An arginine stood on one of the target's helices, a positive charge beside a largely nonpolar stretch of the binding site. The target was the ribonuclease VapC from the Terrabacteria group, and the binder was a 63-residue minibinder. Every structure and every verdict on binding here came from computation, not experiment.

Target sequence: MTAERTGRGEPDPRGAAAPSYRQGLLDTNILIQRSRIAVSDLPDEVAISALTLAELSAGPHAVRRNEEQDLYDEHAERARRMDVLQRAENEFDPLPFDAEAARVYGRVCAAVVAAGRKPRGRVVDLMIASTAIAEGLPLFTTNPADFTGLSELLTVVPVRLGGESDRG

Starting binder: GIVRGELIEDGFSLVVERDRSAADAPPGERIEVTFTVNGERFPRRMYRAAADVIIESLREAQR

Backbone model:
């Protein structure tokens, strides 16, 4: 009986094979929302894109003065975003958006358009996906619908957001 | 002026452009960036830092 709770790979003589991933590229939102994500839903080894790092670098500067939360401490939110950035910088050597990824991005945009979608609202996400394709890695994402039309190029692994997965 | 990165290869072209004045944009604001893929233009809004990573990566790749 095959089970889907183990990694992707060849059939195992011991019986069931289910997808699990030794390594995967994370989209940026997974890092932002990490406290809501079970470790078991992530790959054994995590990769991030240099574009994810660039997006995270903007985060502390994007904190709005109480526009969204009248009573909220902007300083605390900025500190939280700085912590996400610092952990990402310390824990990962990010994968570059290089010539292969750029070439793949052209194919990704064409596939998205052929699927009847417009890439304009997700440009960074699609470049991150292109990095995953170029590196031969699955892409882990909390919003797999953004990658509709890419199934022939990219393994997209949906990641659930919970409220109680924080272990740190 | 325009800050531009491009990669041109057999059967594929990618050009990424932003206005030079966007260098003054606060890092938490998104700017307009124009992607041209095989001649078709796709304007986008994104953080300047991400745009500049892309532009520099294309410039390095084209060398």
């Amino acid at each position: 009986m095959t089970a889907e709770r183990t990694g992707r790979g060849e059939p195992d003589p011991r019986g069931a094979a289910a997808p699990s991933y030794r390594q995967g590229l994370l989209d940026t939102n997974i890092l932002i929302q990490r406290s809501r994500i079970a470790v078991s839903d992530l790959p054994d080894e995590v990769a991030i894109s240099a574009l994810t790092l660039a997006e995270l670098s903007a985060g502390p500067h994007a904190v709005r003065r109480n526009e969204e939360q009248d009573l909220y401490d902007e300083h605390a939110e900025r500190a939280r975003r700085m912590d996400v950035l610092q952990r990402a910088e310390n824990e990962f050597d990010p994968l570059p958006f290089d010539a292969e990824a750029a070439r793949v991005y052209g194919r990704v945009c064409a596939a998205v358009v052929a699927a009847g979608r417009k890439p304009r609202g997700r440009v960074v996400d699609l470049m991150i996906a292109s990095t995953a394709i170029a590196e031969g890695l699955p892409l882990f994402t909390t919003n797999p619908a953004d990658f509709t039309g890419l199934s022939e190029l990219l393994t997209v692994v949906p990641v659930r957001l919970g409220g109680e997965s924080d272990r740190g | 002026g325009i800050v531009r990165g491009e990669l041109i290869e057999d059967g594929f072209s990618l050009v990424v452009e932003r206005d030079r004045s966007a260098a003054d944009a606060p890092p938490g604001e998104r700017i307009e960036v124009t992607f041209t893929v095989n001649g078709e233009r796709f304007p986008r809004r994104m953080y300047r830092a991400a745009a500049d990573v892309i532009i520099e990566s294309l410039r390095e790749a084209q060398r």

That arginine, target R103, formed a salt bridge with binder E9 at the outset. The binder's strands also met target Y105, G106, R120, V123 and M127, its second helix lay against L51, F97 and A99, and its loops reached A58 and H61. Each step was made on, and compared with, the working design, meaning the best one so far.

## Step 1: E9K and F42D

I called E9K with F42D a predicted loser for binding. The variant could not be placed reliably on the target. Lysine probably turned the attraction to target R103 into repulsion, though changing binder F42, which had grazed target P119, may also have mattered.

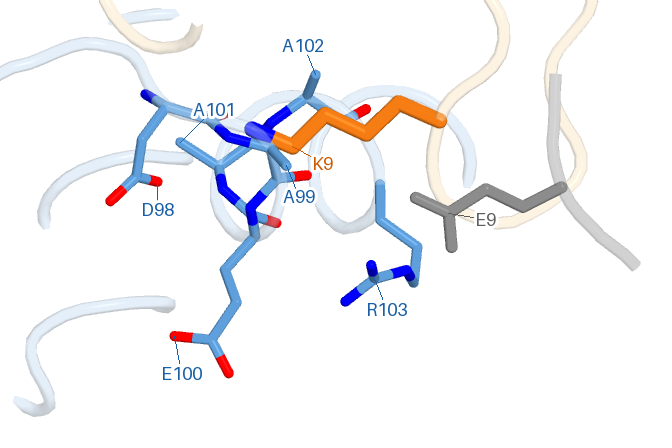
E9K overlaid on the earlier pose, with the old side chain gray, the new one orange and target residues D98 to R103 blue. Here and below, any dashes link polar atoms that lie close in one sampled model; only those that persist from model to model count as bonds in the text.

## Step 2: E9R and F42L

Built from the starting design, the E9R and F42L variant was the weaker predicted binder. Its position was again uncertain. Leucine kept binder position 42 nonpolar, so a positive charge facing target R103 was the likelier cause, although neither substitution was isolated.

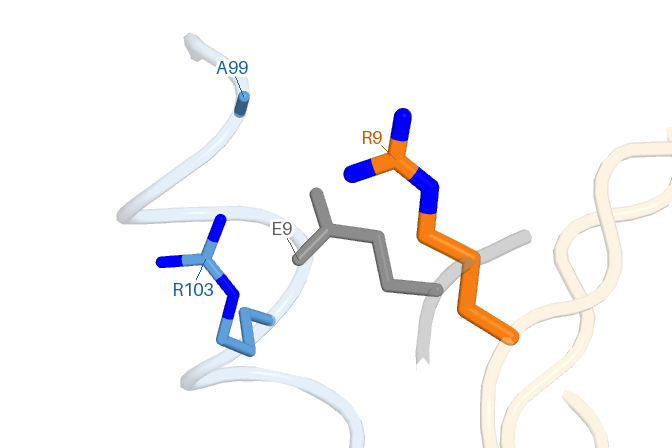
E9R overlaid on the earlier pose, near target A99 and R103.

## Step 3: Y47I

Under Y47I, the modelled interface became weaker. The binder's loop tyrosine had rested against target A58, and no dependable arrangement emerged without it. The shorter, branched isoleucine may have lacked the ring's reach.

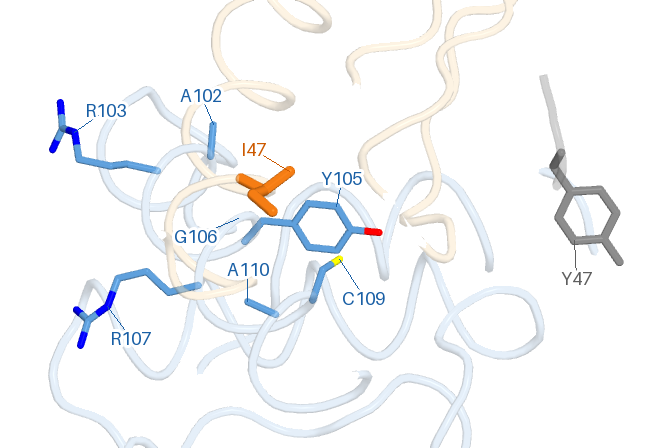
Y47I superposed on the earlier pose, with target residues including R103, Y105 and C109.

## Step 4: L7R and A61Q

For L7R with A61Q, predicted affinity was lower than the working design's. Binder L7, on the first strand, had brushed target A102 and R103, while binder A61, on the second helix, had sat against target A99. The new contacts could not be trusted, but longer polar side chains plausibly suited this patch poorly.

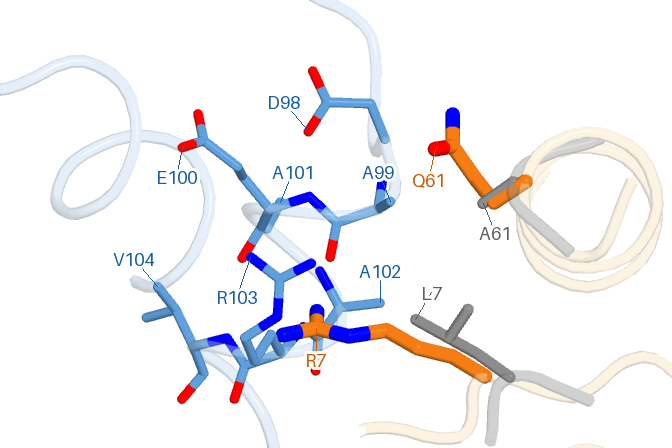
L7R and A61Q on the earlier pose, beside target D98 to V104.

## Step 5: G11D and M46I

I called G11D with M46I a predicted winner by a wide margin. On the binder's fourth strand, M46 had scarcely reached target V124, whereas I46 settled against it. Binder L14, A49 and V53 gained contacts with target F97, A54 and A50, respectively.

Isoleucine favors strands and is less flexible than methionine, which could explain the closer fit. Binder loop position 11 made no lasting target contact before or after, but an indirect contribution remained possible. Both substitutions entered the working design.

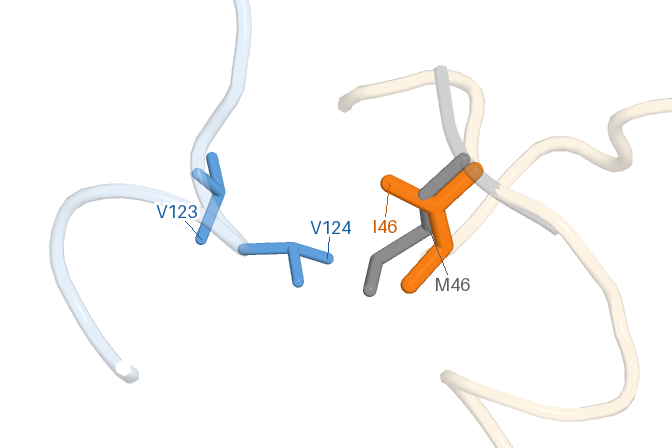
M46I beside target V123 and V124.

## Step 6: E9N

The E9N variant, built from the new working design, was a far weaker predicted binder. Binder E9 had both leaned on target R103 and paired with its charge, and the shorter, neutral asparagine left the complex poorly defined. This suggested that losing the glutamate was costly even without a charge reversal.

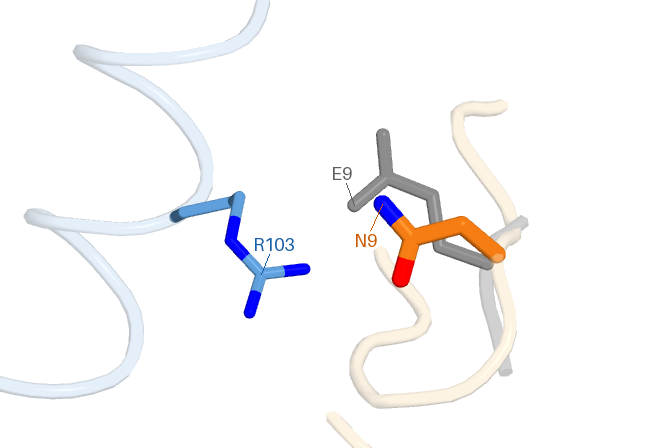
E9N overlaid on the earlier pose, with target R103.

## Step 7: G28F and V53L

Under G28F and V53L, the computed interface became much weaker. Binder F28 pressed against target A58 and H61, which the loop glycine had only skimmed, while helix residue L53 kept valine's contacts with target A50 and L51. Binder P27 lost target H61, and binder L14 lost target F97. Added bulk at either position may have disturbed the fit.

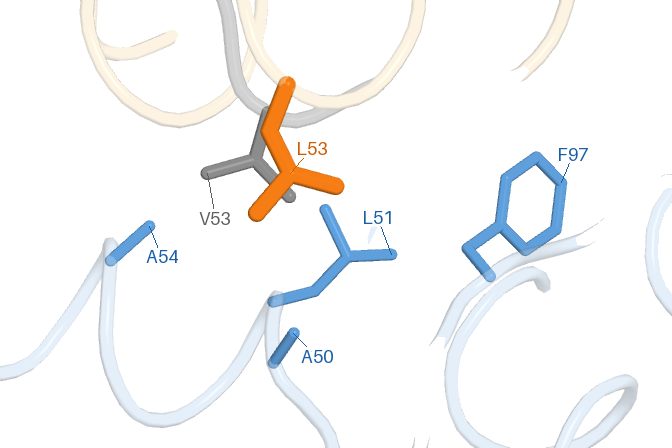
V53L among target A50, L51, A54 and F97.

## Step 8: P27Y

For P27Y, predicted affinity was similar to the working design's. Tyrosine lay against target H61 as proline had. Binder Y47 gained target E55, perhaps offsetting the contacts that binder V53 and I54 lost with target A50 and F97. Proline was retained.

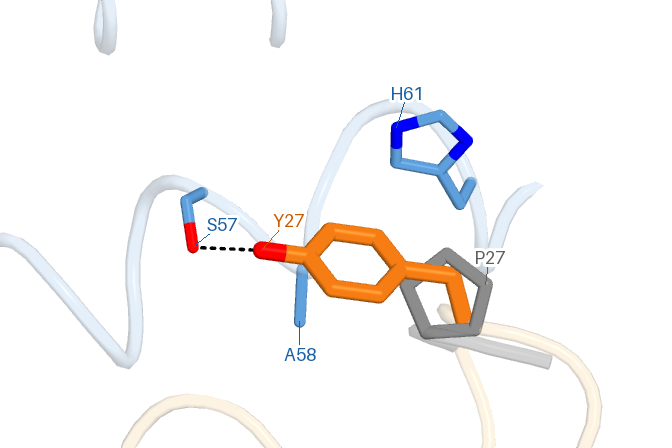
P27Y near target S57, A58 and H61.

## Step 9: F12Y and L14A

I called F12Y with L14A a heavy loser for predicted binding. On the binder's second strand, F12 had covered target A102 and R103, and L14 had met target F97 and A102. The variant had no trustworthy placement. Alanine may have left a hollow, or the tyrosine hydroxyl may have been awkward to bury.

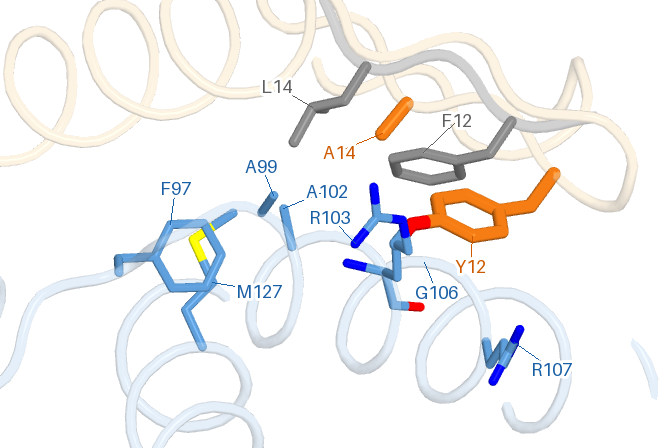
F12Y and L14A with target residues including F97, A102 and R103.

## Step 10: V37E

Built from the working design, V37E was predicted to be neither stronger nor weaker. On the binder's third strand, glutamate kept valine's contact with target Y105 and added a hydrogen bond to it. Among other shifts, binder F12 exchanged target A102 and R103 for Y105. The cost of partly burying a charge may have cancelled the new bond, and valine stayed.

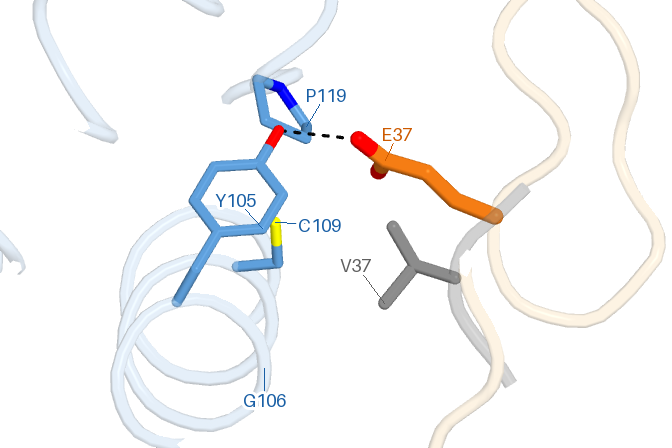
V37E beside target Y105, G106, C109 and P119.

## Step 11: I54Y

Under I54Y, the modelled interface became far weaker. This binder helix position still touched target L51, F97 and M127, but binder L7, F12 and L14 lost target A99, A102 and F97, respectively. A new salt bridge from binder D11 to target R107 did not compensate. Tyrosine was probably too large or too polar for this hydrophobic patch.

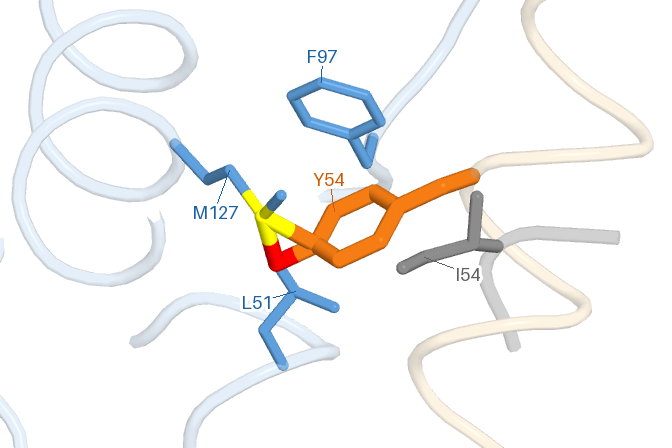
I54Y against target L51, F97 and M127.

## Step 12: E9W and F42D

For E9W with F42D, expected affinity was far below the working design's. Binder W9 lay on target A102 and R103 but could not form the salt bridge. Binder D42 gained one with target R120, plus a hydrogen bond to the target's G121 backbone. Since E9N alone had done so badly, the missing glutamate was a plausible cause, without clearing F42D.

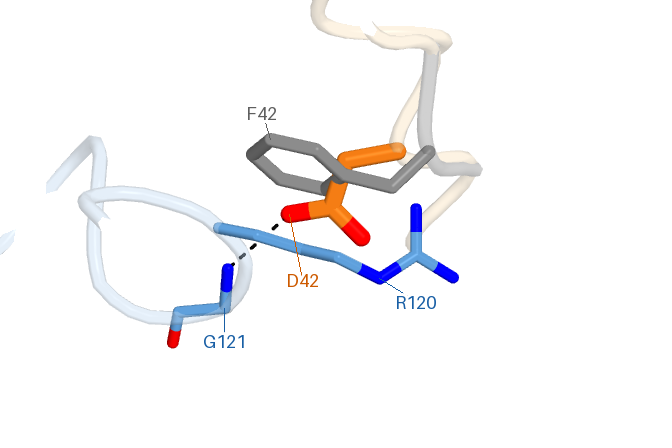
F42D near target R120 and G121, with the old binder superposed on the new pose.

## Step 13: L7Y and I46T

I called L7Y with I46T a predicted loser by a large margin. Binder L7 and I46 had made nonpolar contacts with target A99 and V124, and the variant's binding geometry was unresolved. Each substitution brought a hydroxyl toward a hydrophobic partner, so either could have been responsible.

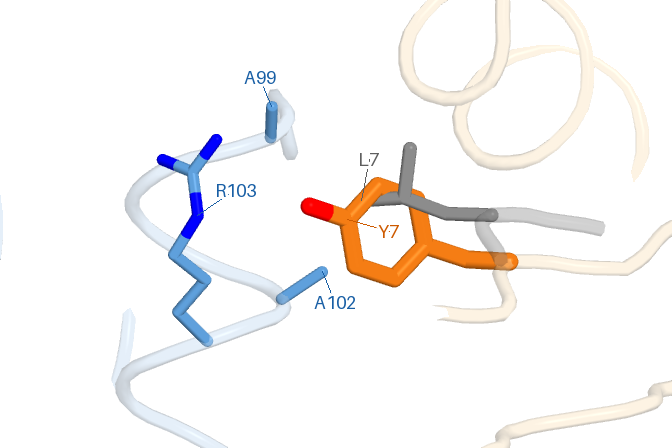
L7Y near target A99, A102 and R103.

## Step 14: R44S

Built from the working design, the R44S variant was the stronger predicted binder. Arginine on the binder's fourth strand had rested on target V123, whereas serine hydrogen-bonded to the backbone of target R120. Binder V37 gained target C109, though binder V53 and I54 lost target A50 and F97. Besides adding that bond, serine may have relieved crowding or repulsion near the target's arginine. R44S was carried forward.

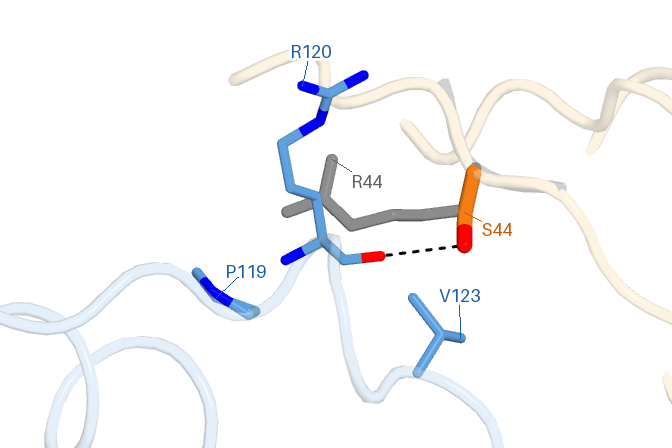
R44S beside target P119, R120 and V123.

## Step 15: F12W

Under F12W, the computed interface became much weaker. Binder F12 had sat over target A102, R103 and G106. Tryptophan gave up A102 and extended to target R107 and A110, while binder E9 lost its close packing with target R103. The larger ring seemed to gain reach at its neighbor's expense.

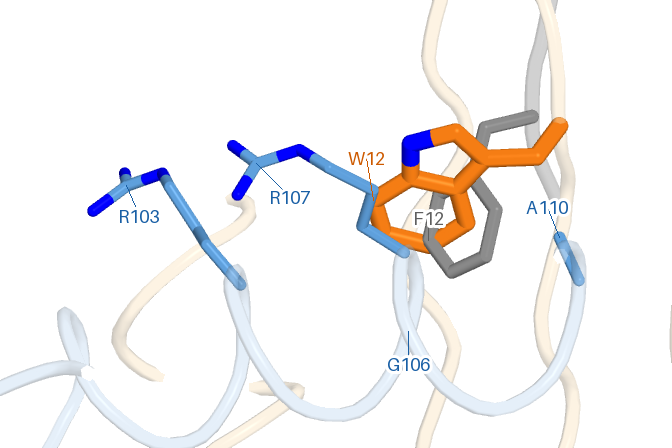
F12W with target R103, G106, R107 and A110, the old binder overlaid on the new pose.

## Step 16: I46L

For I46L, predicted affinity was lower than the working design's. Both side chains met target V124, so the contacts did not explain the drop. Isoleucine's greater preference for strands was one possible reason.

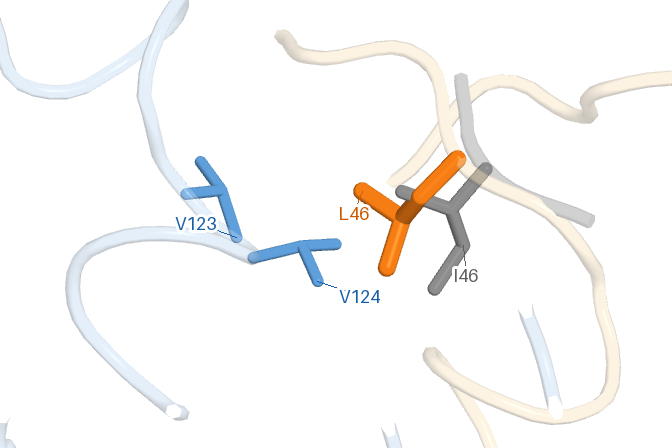
I46L next to target V123 and V124.

## Step 17: P27T and G28L

I called P27T with G28L a decided loser, far behind in predicted binding. Binder T27 kept the contact with target H61, and binder L28 now leaned on it too. Position 27 had tolerated tyrosine, while both variants replacing G28 fared badly. The loop may therefore have needed glycine's small size or flexibility, although G28 was never changed alone.

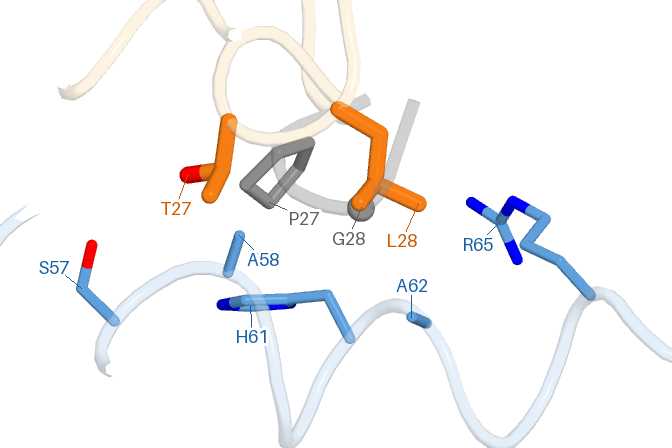
P27T and G28L near target residues including A58, H61 and A62.

## Step 18: L14W

Built from the working design, L14W was a far weaker predicted binder. Binder L14 by now rested on target Y105. Tryptophan also reached target F97, A102 and M127, but binder F12 lost A102. The broader contact probably reflected crowding in a space that leucine already fitted.

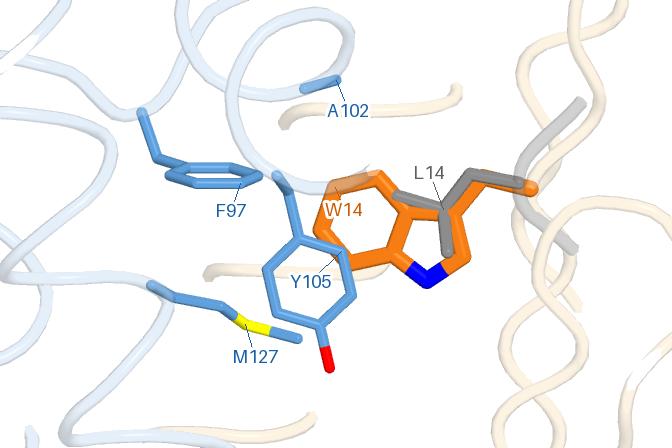
L14W among target F97, A102, Y105 and M127.

## Step 19: A50F

Under A50F, the modelled interface became weaker. Alanine on the binder's second helix had lain just within reach of target L51, A54 and V124. Phenylalanine pressed on target A54, E55 and V124, and the binder shifted. Its E9 left target R103 and, along with its D11, paired with target R107. The ring apparently acted as a wedge.

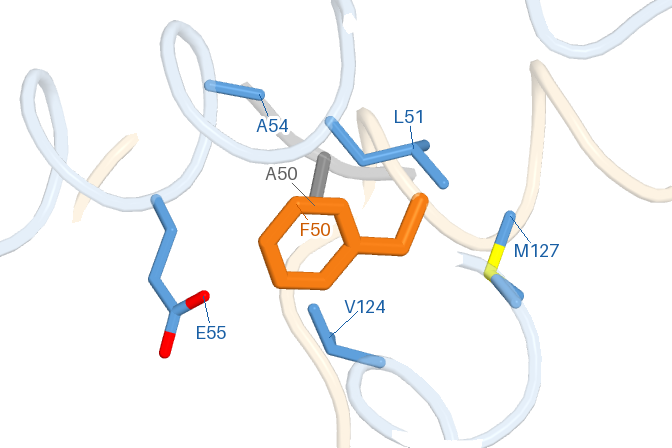
A50F with target L51, A54, E55, V124 and M127.

## The final design and the site's preferences

The best design overall carried G11D, R44S and M46I. Its predicted binding ranked far above the start's, and its interface was modelled with confidence.

Final binder: GIVRGELIEDDFSLVVERDRSAADAPPGERIEVTFTVNGERFPSRIYRAAADVIIESLREAQR

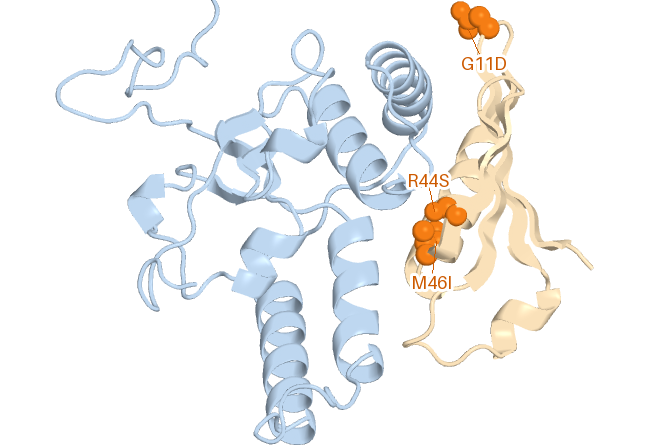
The whole final complex, target pale blue and binder pale orange, with the G11D, R44S and M46I side chains as orange spheres.

The predictions favored glutamate at binder position 9 facing target R103, next to closely fitted hydrophobic residues. Binder F12 and L14 covered the target helix from A102 to G106, binder V53 and I54 met target L51, and binder Y47 met target A58. On the binder's fourth strand, the predictions preferred isoleucine at 46 against target V124, and a small hydrogen-bonding serine at 44 beside the target's R120 backbone. Binder F35 and S57 also lay in the interface but were never varied, while P27Y and V37E were tolerated without gain.

The predictions disfavored removing the charge at binder position 9, replacing the ring at 47 with isoleucine, and enlarging 12, 14, 50 or 54. Less directly, they argued for keeping glycine at 28. Larger side chains often touched more of this target, yet tended to displace the contacts around them and lower predicted binding.